# Nanobody variants against a DUF7668 domain-containing protein from Pseudonocardiaceae

Target sequence: MIPPEAVNAVQGAVALLADGDYTALQNLTQGRRFSADEIATAVREYGHKLVWPPAEALHDPDVPATERMVDGRRHIEVEFRLWTEDEGQSKFTITLILTEVLERVFGVEIATLGPA

Starting nanobody (both chains numbered sequentially): QVQLVESGGGSVQAGGSLRLSCAASGNTFNIYLLGWFRQAPGKEREGVAALFLDDGETYYADSVKGRFTVSLDNAKNTVYLQMNSLKPEDTALYYCAAYAYNSRSGRTPPALLNYWGQGTQVTVSA

Co-folded model of the target and the binder:
């Protein structure tokens, strides 16, 4: 289950991806692991039109979310199944690493992006 | 789109003070958080101070609490970082950041965007 305080960061990243704003997503993640072109390629290769998830998907207790402390900072790893226009909840999965850099402020990285 | 311009960096001896400024321009209506981050050579970027515009709450890294103060001048769209009792370990490139909603979506909660300045160097000598 995504912790309530992290839901906006997850939705923000997923919404940018679904809107096709890969440059903004690259800026959000500081270009770590994935460039805008790599993100675009992964989406194109999957071949379905991404859409925003329904609000209840962000609160689904079955979404894998693992918390760790790394160097005194809280890390949350979320595996989120993306939604497509024709499939609904799909096999296309984004794994996000959220780092709490200050109370209520998360840095975002994409760890993986692709079909599960 | 938001542009952020930092100023006020420089060199100072330990125990000294500096005030950093960050002027925000462009479409600033959707900004909900203004913050200061820093990166020392060979280290990851870390959060220093943040101000949430919706409730006015402020947060500080433990290493700067009681020494640094973040504030906002709404009339000038400028966030400040007052840094007192500076230590050599405060030496870093300091970045201003703004977190904003992506108004393009029109949904709630909207997509997050962040904007960064180019940074201003602070050097504290022993």
């Amino acid at each position: 289950m995504i912790p309530p305080e992290a839901v906006n960061a997850v939705q923000g990243a997923v919404a940018l991806l679904a809107d096709g704003d890969y440059t903004a997503l690259q800026n959000l993640t500081q270009g770590r692991r994935f460039s805008a072109d790599e993100i675009a390629t992964a989406v194109r290769e999957y071949g379905h039109k991404l859409v925003w998830p329904p609000a209840e998907a962000l609160h689904d207790p079955d979404v894998p979310a693992t918390e760790r402390m790394v160097d005194g900072r809280r890390h949350i790893e979320v595996e989120f199944r993306l939604w497509t226009e024709d499939e609904g909840q799909s096999k296309f999965t984004i794994t996000l690493i959220l780092t709490e850099v200050l109370e209520r402020v998360f840095g975002v990285e994409i760890a993986t992006l692709g079909p599960a | 789109q938001v542009q952020l311009v930092e100023s006020g960096g420089g060199s100072v001896q330990a125990g000294g003070s500096l005030r950093l400024s960050c002027a925000a321009s462009g479409n600033t209506f959707n900004i909900y958080l203004l913050g200061w981050f820093r990166q020392a050579p060979g280290k990851e970027r870390e959060g220093v101070a943040a101000l949430f515009l919706d409730d006015g709450e402020t947060y500080y890294a433990d290493s700067v609490k009681g020494r640094f103060t973040v504030s906002l001048d709404n009339a000038k769209n400028t966030v400040y970082l007052q840094m007192n009792s500076l230590k050599p370990e405060d030496t870093a490139l300091y970045y201003c950041a703004a977190y904003a909603y992506n108004s393009r979506s029109g949904r709630t909660p909207p997509a997050l965007l962040n904007y960064w300045g180019q940074g201003t160097q602070v050097t504290v000598s022993a």

Every structure and outcome here is a computed prediction, unconfirmed by experiment.

## Lysine in place of Glu57, isoleucine in place of Thr108, tyrosine in place of Pro109

The predicted binding outlook for these swaps is negative relative to the starting design, our first incumbent. The binder's Glu57 (CDR2) and Thr108 (CDR3) have no lasting target contact, while Pro109 (CDR3) rests against target Gln11. The variant has no reliable pose, so the cause is unclear.

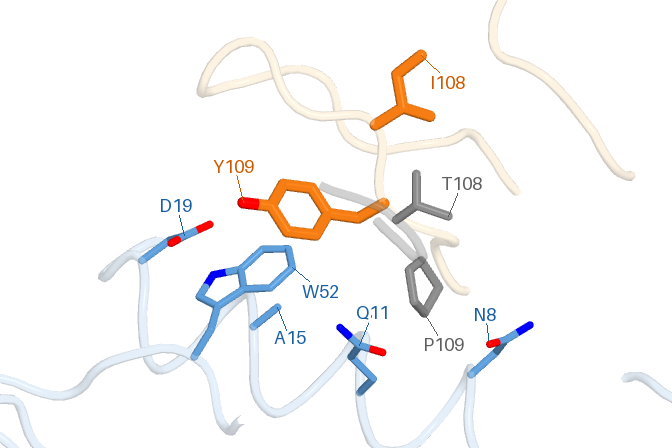
Tyrosine in place of Pro109 and isoleucine in place of Thr108, overlaid on the earlier pose near target Gln11 and Trp52, with old side chains gray, new ones orange and target residues blue. Dashes in these pictures mark polar contacts in a single prediction; the discussion ignores those that don't recur across predictions.

## Leucine in place of Phe52, tyrosine in place of Asn102, aspartate in place of Pro109

Versus the incumbent, this variant is predicted to bind worse. Phe52 (CDR2) lies against target Arg104 and Val105, and Asn102 (CDR3) grazes target Leu16. No dependable pose emerges. Losing the aromatic ring, or putting a charge where proline meets target Gln11, could be responsible.

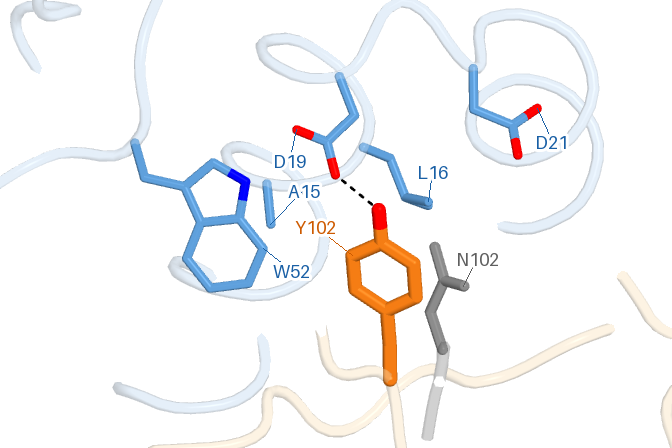
Tyrosine in place of Asn102, with target Leu16, Asp19 and Trp52.

## Lysine in place of Arg104, tyrosine in place of Pro109, valine in place of Leu112

We'd expect this CDR3 variant to bind more strongly than the incumbent. The binder's Arg104 only brushes target Asp19 and Asp21, whereas lysine forms a salt bridge with Asp19. Tyr109 keeps proline's contact with target Gln11, reaches Trp52, Pro53, Ala55 and Leu58, and hydrogen-bonds to the Pro53 backbone. Val112 meets target Asn8, where leucine met Gly12.

Elsewhere, binder Glu44 pairs with target Arg32, Pro110 gains a backbone hydrogen bond with target Gln11, and Ala111 leaves target Leu16. Tyrosine's broad ring plausibly helps by covering nonpolar surface, but it also appears in the first variant, so its partners seem to matter. All three swaps carry forward.

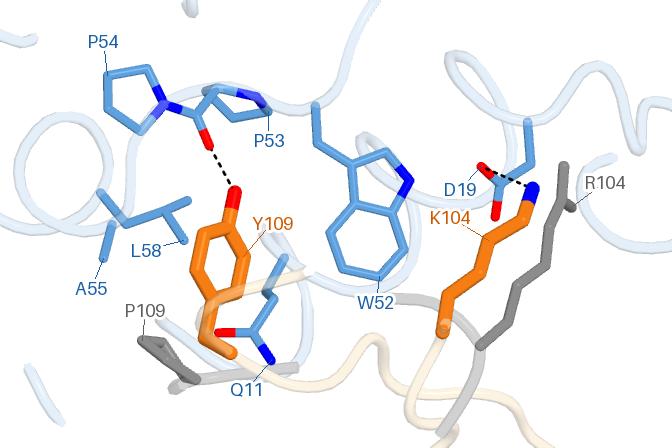
Tyrosine in place of Pro109 and lysine in place of Arg104, with the old binder overlaid on the new pose near target Asp19, Trp52 and Pro53.

## Leucine in place of Ala50, tryptophan in place of Tyr109

These swaps lower predicted affinity sharply. Ala50 (CDR2) sits just within reach of target Leu102 and Val105, and Tyr109 covers the patch around target Trp52. Both replacements are bulkier, and tryptophan lacks the hydroxyl. Crowding is possible, but there is no trustworthy pose to show it.

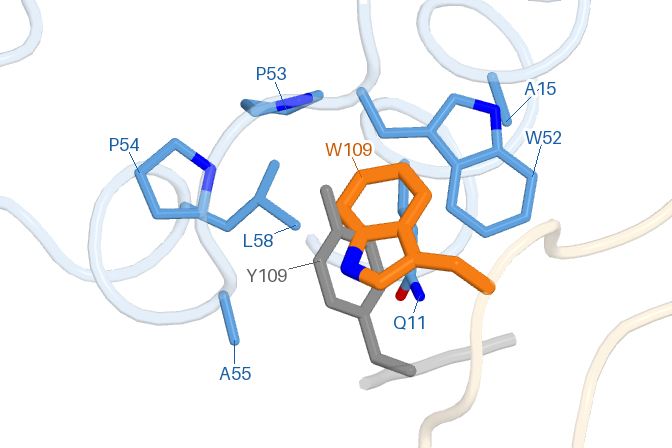
Tryptophan in place of Tyr109, with target Gln11, Trp52 and Pro53.

## Tyrosine in place of Phe52, leucine in place of Tyr109

For this variant, modelled binding strength shrinks greatly, and its placement is uncertain. Tyrosine adds a polar hydroxyl to the ring lying on target Arg104 and Val105. Leucine can offer neither the flat face nor the side-chain hydrogen bonding of Tyr109. Either change could spoil the fit.

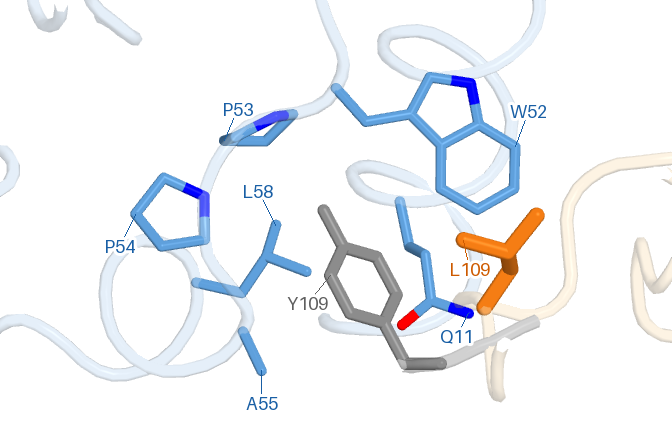
Leucine in place of Tyr109, overlaid on the earlier pose near target Gln11, Trp52 and Pro53.

## Arginine in place of Phe52, arginine in place of Tyr59

Put simply, these swaps are expected to make the binder stick far less tightly. Both CDR2 rings lean on target Arg104, and Tyr59 also hydrogen-bonds to it and touches target Glu103. No convincing pose results, plausibly because two new positive charges would flank the target's arginine.

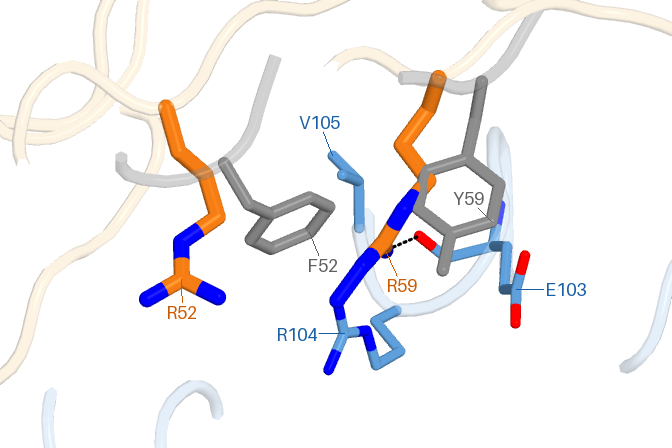
Arginine in place of both Phe52 and Tyr59, with target Glu103, Arg104 and Val105.

## Glycine in place of Asp55, lysine in place of Thr108, glycine in place of Leu113

The computed binding outlook is strongly negative. The glycines remove the side chains behind two contacts: the salt bridge from Asp55 (CDR2) to target Arg104, and the hydrophobic contact from Leu113 (CDR3) to target Leu16. Thr108 only skims target Ala55. The variant finds no clear pose, perhaps because of those two losses.

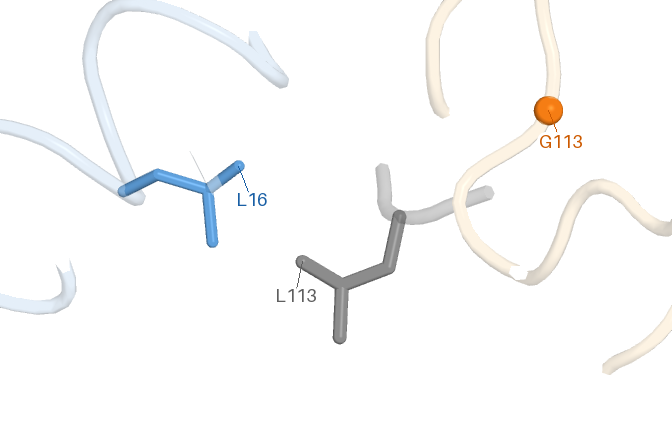
Glycine in place of Leu113, overlaid on the earlier pose beside target Leu16.

## Glycine in place of Asp54, lysine in place of Tyr101, aspartate in place of Asn114

Versus the incumbent, predicted binding is much worse. Asp54 (CDR2) and Tyr101 (CDR3) make only glancing contact with target Arg104 and Asn8, respectively, while Asn114 (CDR3) rests on target Leu28. A charge beside that leucine may be costly, though the variant's pose is too uncertain to tell.

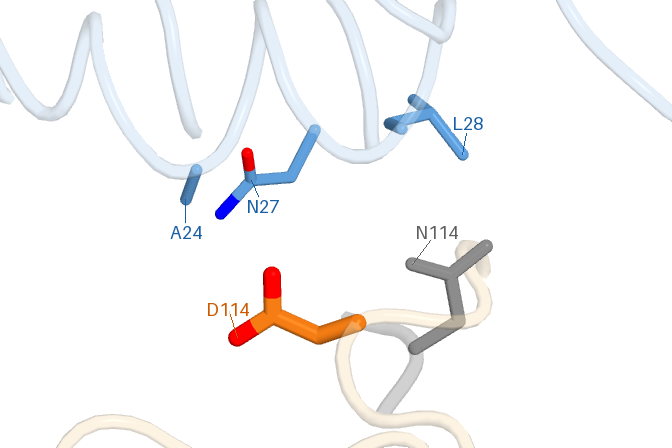
Aspartate in place of Asn114, with target Ala24, Asn27 and Leu28.

## Lysine in place of Glu57, glutamate in place of Tyr99

Here we'd expect stronger binding than the incumbent's. In the incumbent, Glu57 now has a salt bridge with target Arg104, and Tyr99 (CDR3) lies against target Val105. Their replacements scarcely reach those partners.

Binder Pro110 settles against target Asn8 and Gln11. Tyr109 gains target Ala15 but gives up Gln11 and its hydrogen bond to Pro53, and framework Arg45 loses a hydrogen bond to target Gln30. The swapped residues' contacts don't explain the gain, which may come from CDR3 reseating. Both swaps carry forward.

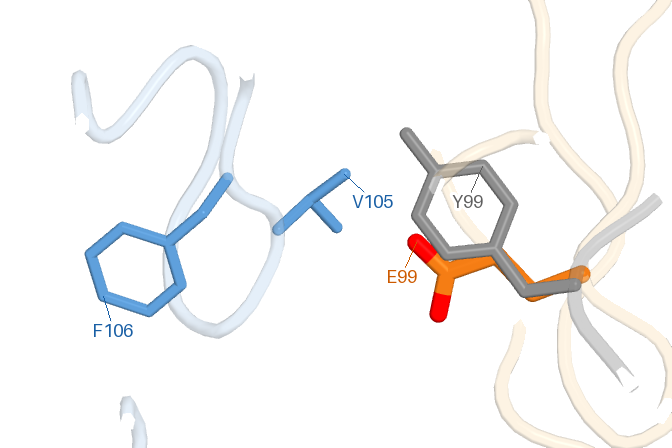
Glutamate in place of Tyr99, with target Val105 and Phe106.

## Arginine in place of Tyr59, tyrosine in place of Lys104

This pair cuts modelled affinity steeply. Arg59 forms a salt bridge with target Glu103, but trades tyrosine's packing and hydrogen bond on target Arg104 for a like charge close by. Binder Asp55 loses its bridge to that arginine, and Leu33 (CDR1) leaves target Val105.

Lys104 rests on target Asp19, whereas tyrosine touches both Asp19 and Asp21 and hydrogen-bonds to the Asp19 backbone. In the framework, Phe37 gains target Val105, and Arg45 bonds to target Gln30 and Arg73. The disruption around target Arg104 seems to outweigh these additions.

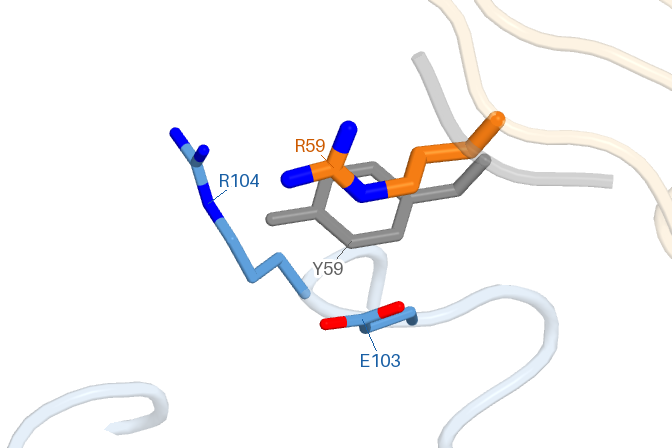
Arginine in place of Tyr59, with target Glu103 and Arg104.

## Phenylalanine in place of Leu33, arginine in place of Asp55, methionine in place of Tyr109

Predicted binding strength falls a long way, and no credible pose remains. Phenylalanine adds bulk where Leu33 meets target Val105, and arginine reverses the charge that pairs with target Arg104. Flexible methionine replaces a ring that now covers target Ala15, Leu16 and Trp52. Any of these could contribute.

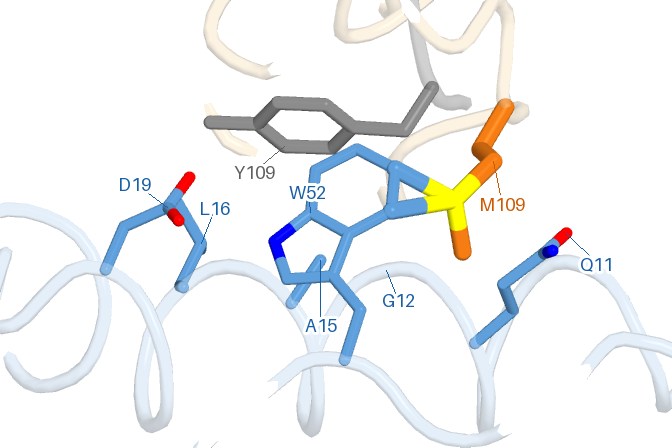
Methionine in place of Tyr109, with target Ala15, Leu16 and Trp52.

## Glutamate in place of Asp55, lysine in place of Tyr59

In short, this variant is predicted to hold the target much more loosely. Glu55 keeps the negative charge yet loses the salt bridge to target Arg104. Lys59 pairs with target Glu103 but drops tyrosine's contacts with Arg104. Binder Phe52 also leaves that arginine, and Phe37 takes over from Leu33 on target Val105. Again, a bridge to target Glu103 seems poor compensation for releasing Arg104.

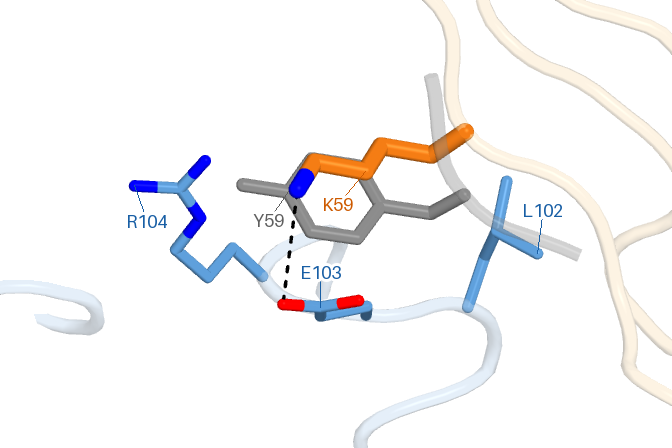
Lysine in place of Tyr59, with target Leu102, Glu103 and Arg104.

## Tyrosine in place of Asp54, threonine in place of Arg107, glutamate in place of Pro110

The outlook for predicted binding is very unfavorable, with no settled pose. Asp54 is marginal to target Arg104, but Arg107 (CDR3) lies on target Trp52, and Pro110 on target Asn8 and Gln11. Short threonine may not reach the tryptophan, and losing proline may loosen the loop.

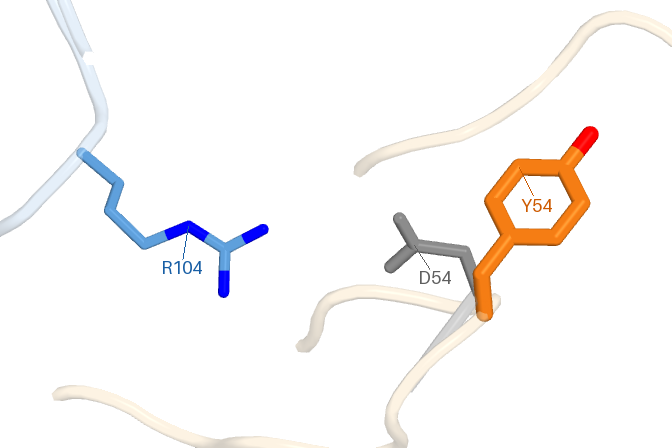
Tyrosine in place of Asp54, overlaid on the earlier pose beside target Arg104.

## Glutamate in place of Lys104, tyrosine in place of Arg107

Against the incumbent, this variant is predicted to bind better. Tyr107 takes over arginine's contact with target Trp52, and binder Val112 gains contact with target Asn8. Glu104 puts a negative charge near target Asp19, where lysine rested, which would normally be unfavorable. An aromatic partner may suit the tryptophan well enough to offset this, but neither swap is tested alone. Both carry forward.

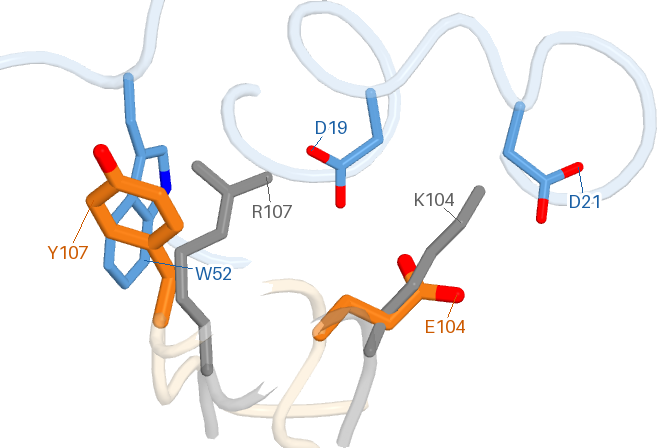
Tyrosine in place of Arg107 and glutamate in place of Lys104, with target Asp19, Asp21 and Trp52.

## Tryptophan in place of Tyr32, glycine in place of Tyr109, arginine in place of Pro110

We'd expect far weaker binding than the incumbent's. Tyr32 (CDR1) only grazes target Asn8, whereas Tyr109 and Pro110 cover target Ala15, Leu16, Asn8 and Gln11. The model cannot place the variant reliably. Removing both rings probably costs packing and loop rigidity along this helix.

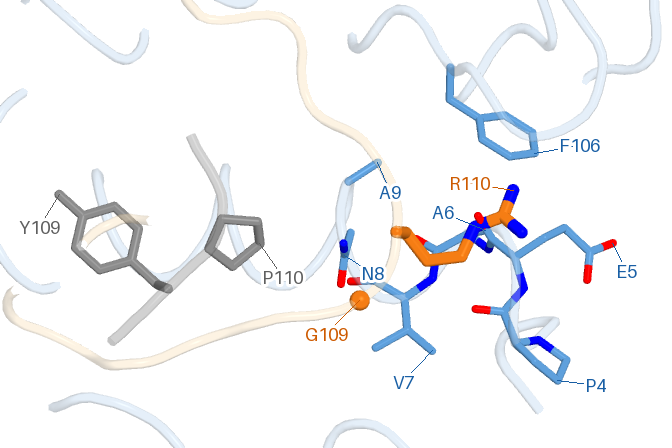
Arginine in place of Pro110 and glycine in place of Tyr109, overlaid on the earlier pose near target Val7, Asn8 and Ala9.

## Arginine in place of Tyr59, asparagine in place of Pro110, lysine in place of Val112

Together these swaps greatly reduce computed affinity and leave the pose unresolved. Val112 nestles among target Asn8, Ala9 and Leu28, a mostly nonpolar spot likely to disfavor lysine. The variant also removes the tyrosine holding target Arg104 and the proline against target Asn8 and Gln11.

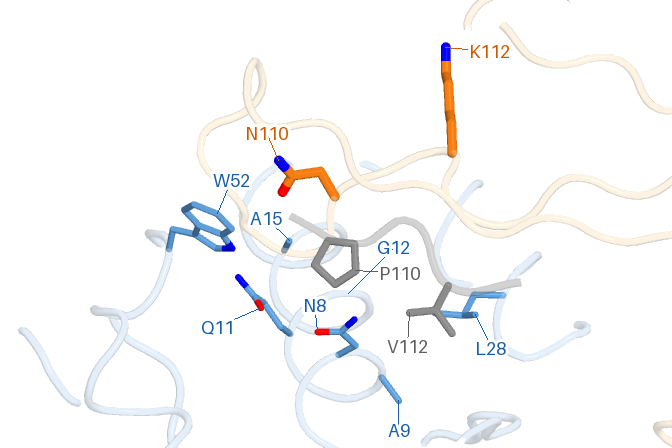
Lysine in place of Val112 and asparagine in place of Pro110, overlaid on the earlier pose near target Asn8, Ala9, Gln11 and Leu28.

## Lysine in place of Tyr59, asparagine in place of Glu104, phenylalanine in place of Leu113

Expected binding strength drops sharply, without a reliable pose. Asparagine removes the like charge near target Asp19, but lysine again replaces the ring on target Arg104. Phenylalanine enlarges Leu113, which now rests on target Val105. The loss of Tyr59 is a likely contributor, given the earlier variants.

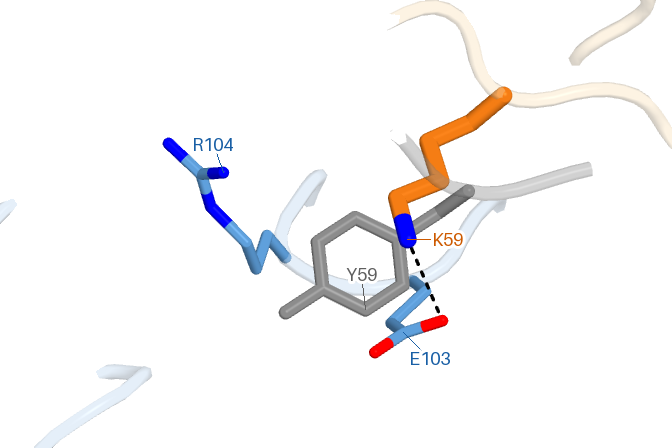
Lysine in place of Tyr59, with target Glu103 and Arg104.

## Tryptophan in place of Phe52, serine in place of Tyr101, asparagine in place of Tyr109

Put simply, the model has this variant sticking far less tightly, in no definite pose. Tryptophan may be too large for the place Phe52 fills on target Arg104 and Val105. Small, polar asparagine is a poor match for target Ala15 and Leu16. Tyr101 has only a faint contact with target Asn8 to lose.

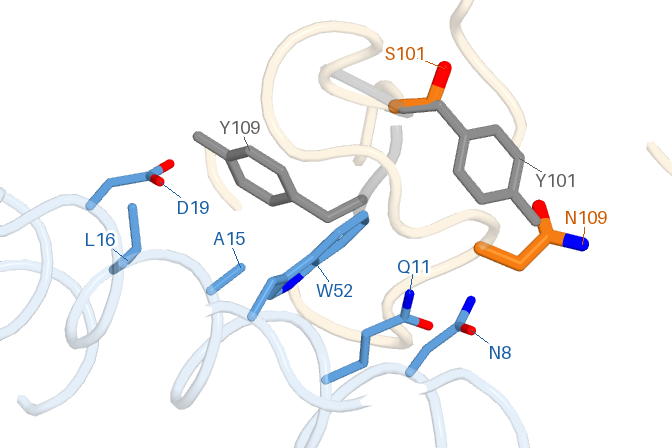
Asparagine in place of Tyr109 and serine in place of Tyr101, overlaid on the earlier pose near target Asn8, Ala15 and Leu16.

## The resulting design

The best design overall carries Lys57, Glu99, Glu104, Tyr107, Tyr109 and Val112. It is predicted to bind far better than the starting nanobody, with moderate confidence in its interface.

Final sequence: QVQLVESGGGSVQAGGSLRLSCAASGNTFNIYLLGWFRQAPGKEREGVAALFLDDGKTYYADSVKGRFTVSLDNAKNTVYLQMNSLKPEDTALYYCAAEAYNSESGYTYPAVLNYWGQGTQVTVSA

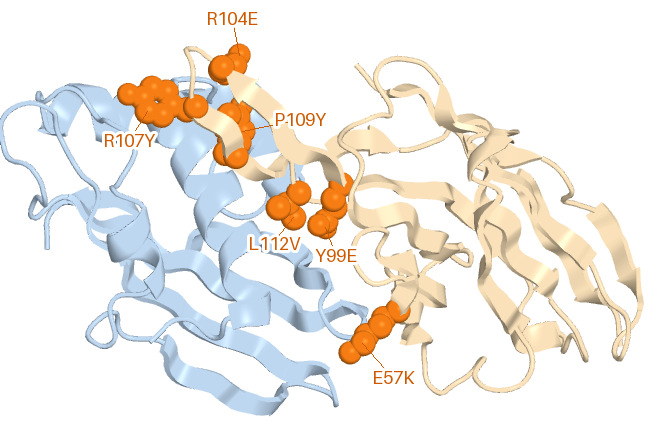
The whole final complex, with the target pale blue, the binder pale orange and side chains that differ from the start as orange spheres.

## What this target wants from a binder

The predictions favor gripping two regions, though no swap is tested alone. In the first, target Arg104 is held by the binder's Phe52 and Tyr59 rings and the short acidic side chain of Asp55. Nearby, hydrophobic Leu33, Phe52 and Leu113 cover target Val105, and Phe37 covers target Val101.

In the second, CDR3 lies along the target's helices and Trp52. The favored binder residues are tyrosine at 107 against that tryptophan, tyrosine at 109 on target Ala15 and Leu16, rigid proline at 110 on target Asn8 and Gln11, and compact valine at 112 by target Ala9 and Leu28. Binder position 104 looks less demanding, since improved variants carry either charge there.

The predictions argue against positive charge at binder positions 52, 55 and 59, and against trading the hold on target Arg104 for a salt bridge to Glu103. Replacing Phe52, Asp55, Tyr59, Tyr109 or Pro110 is best avoided, as every variant that does so is predicted to bind worse, even when the replacement is chemically similar.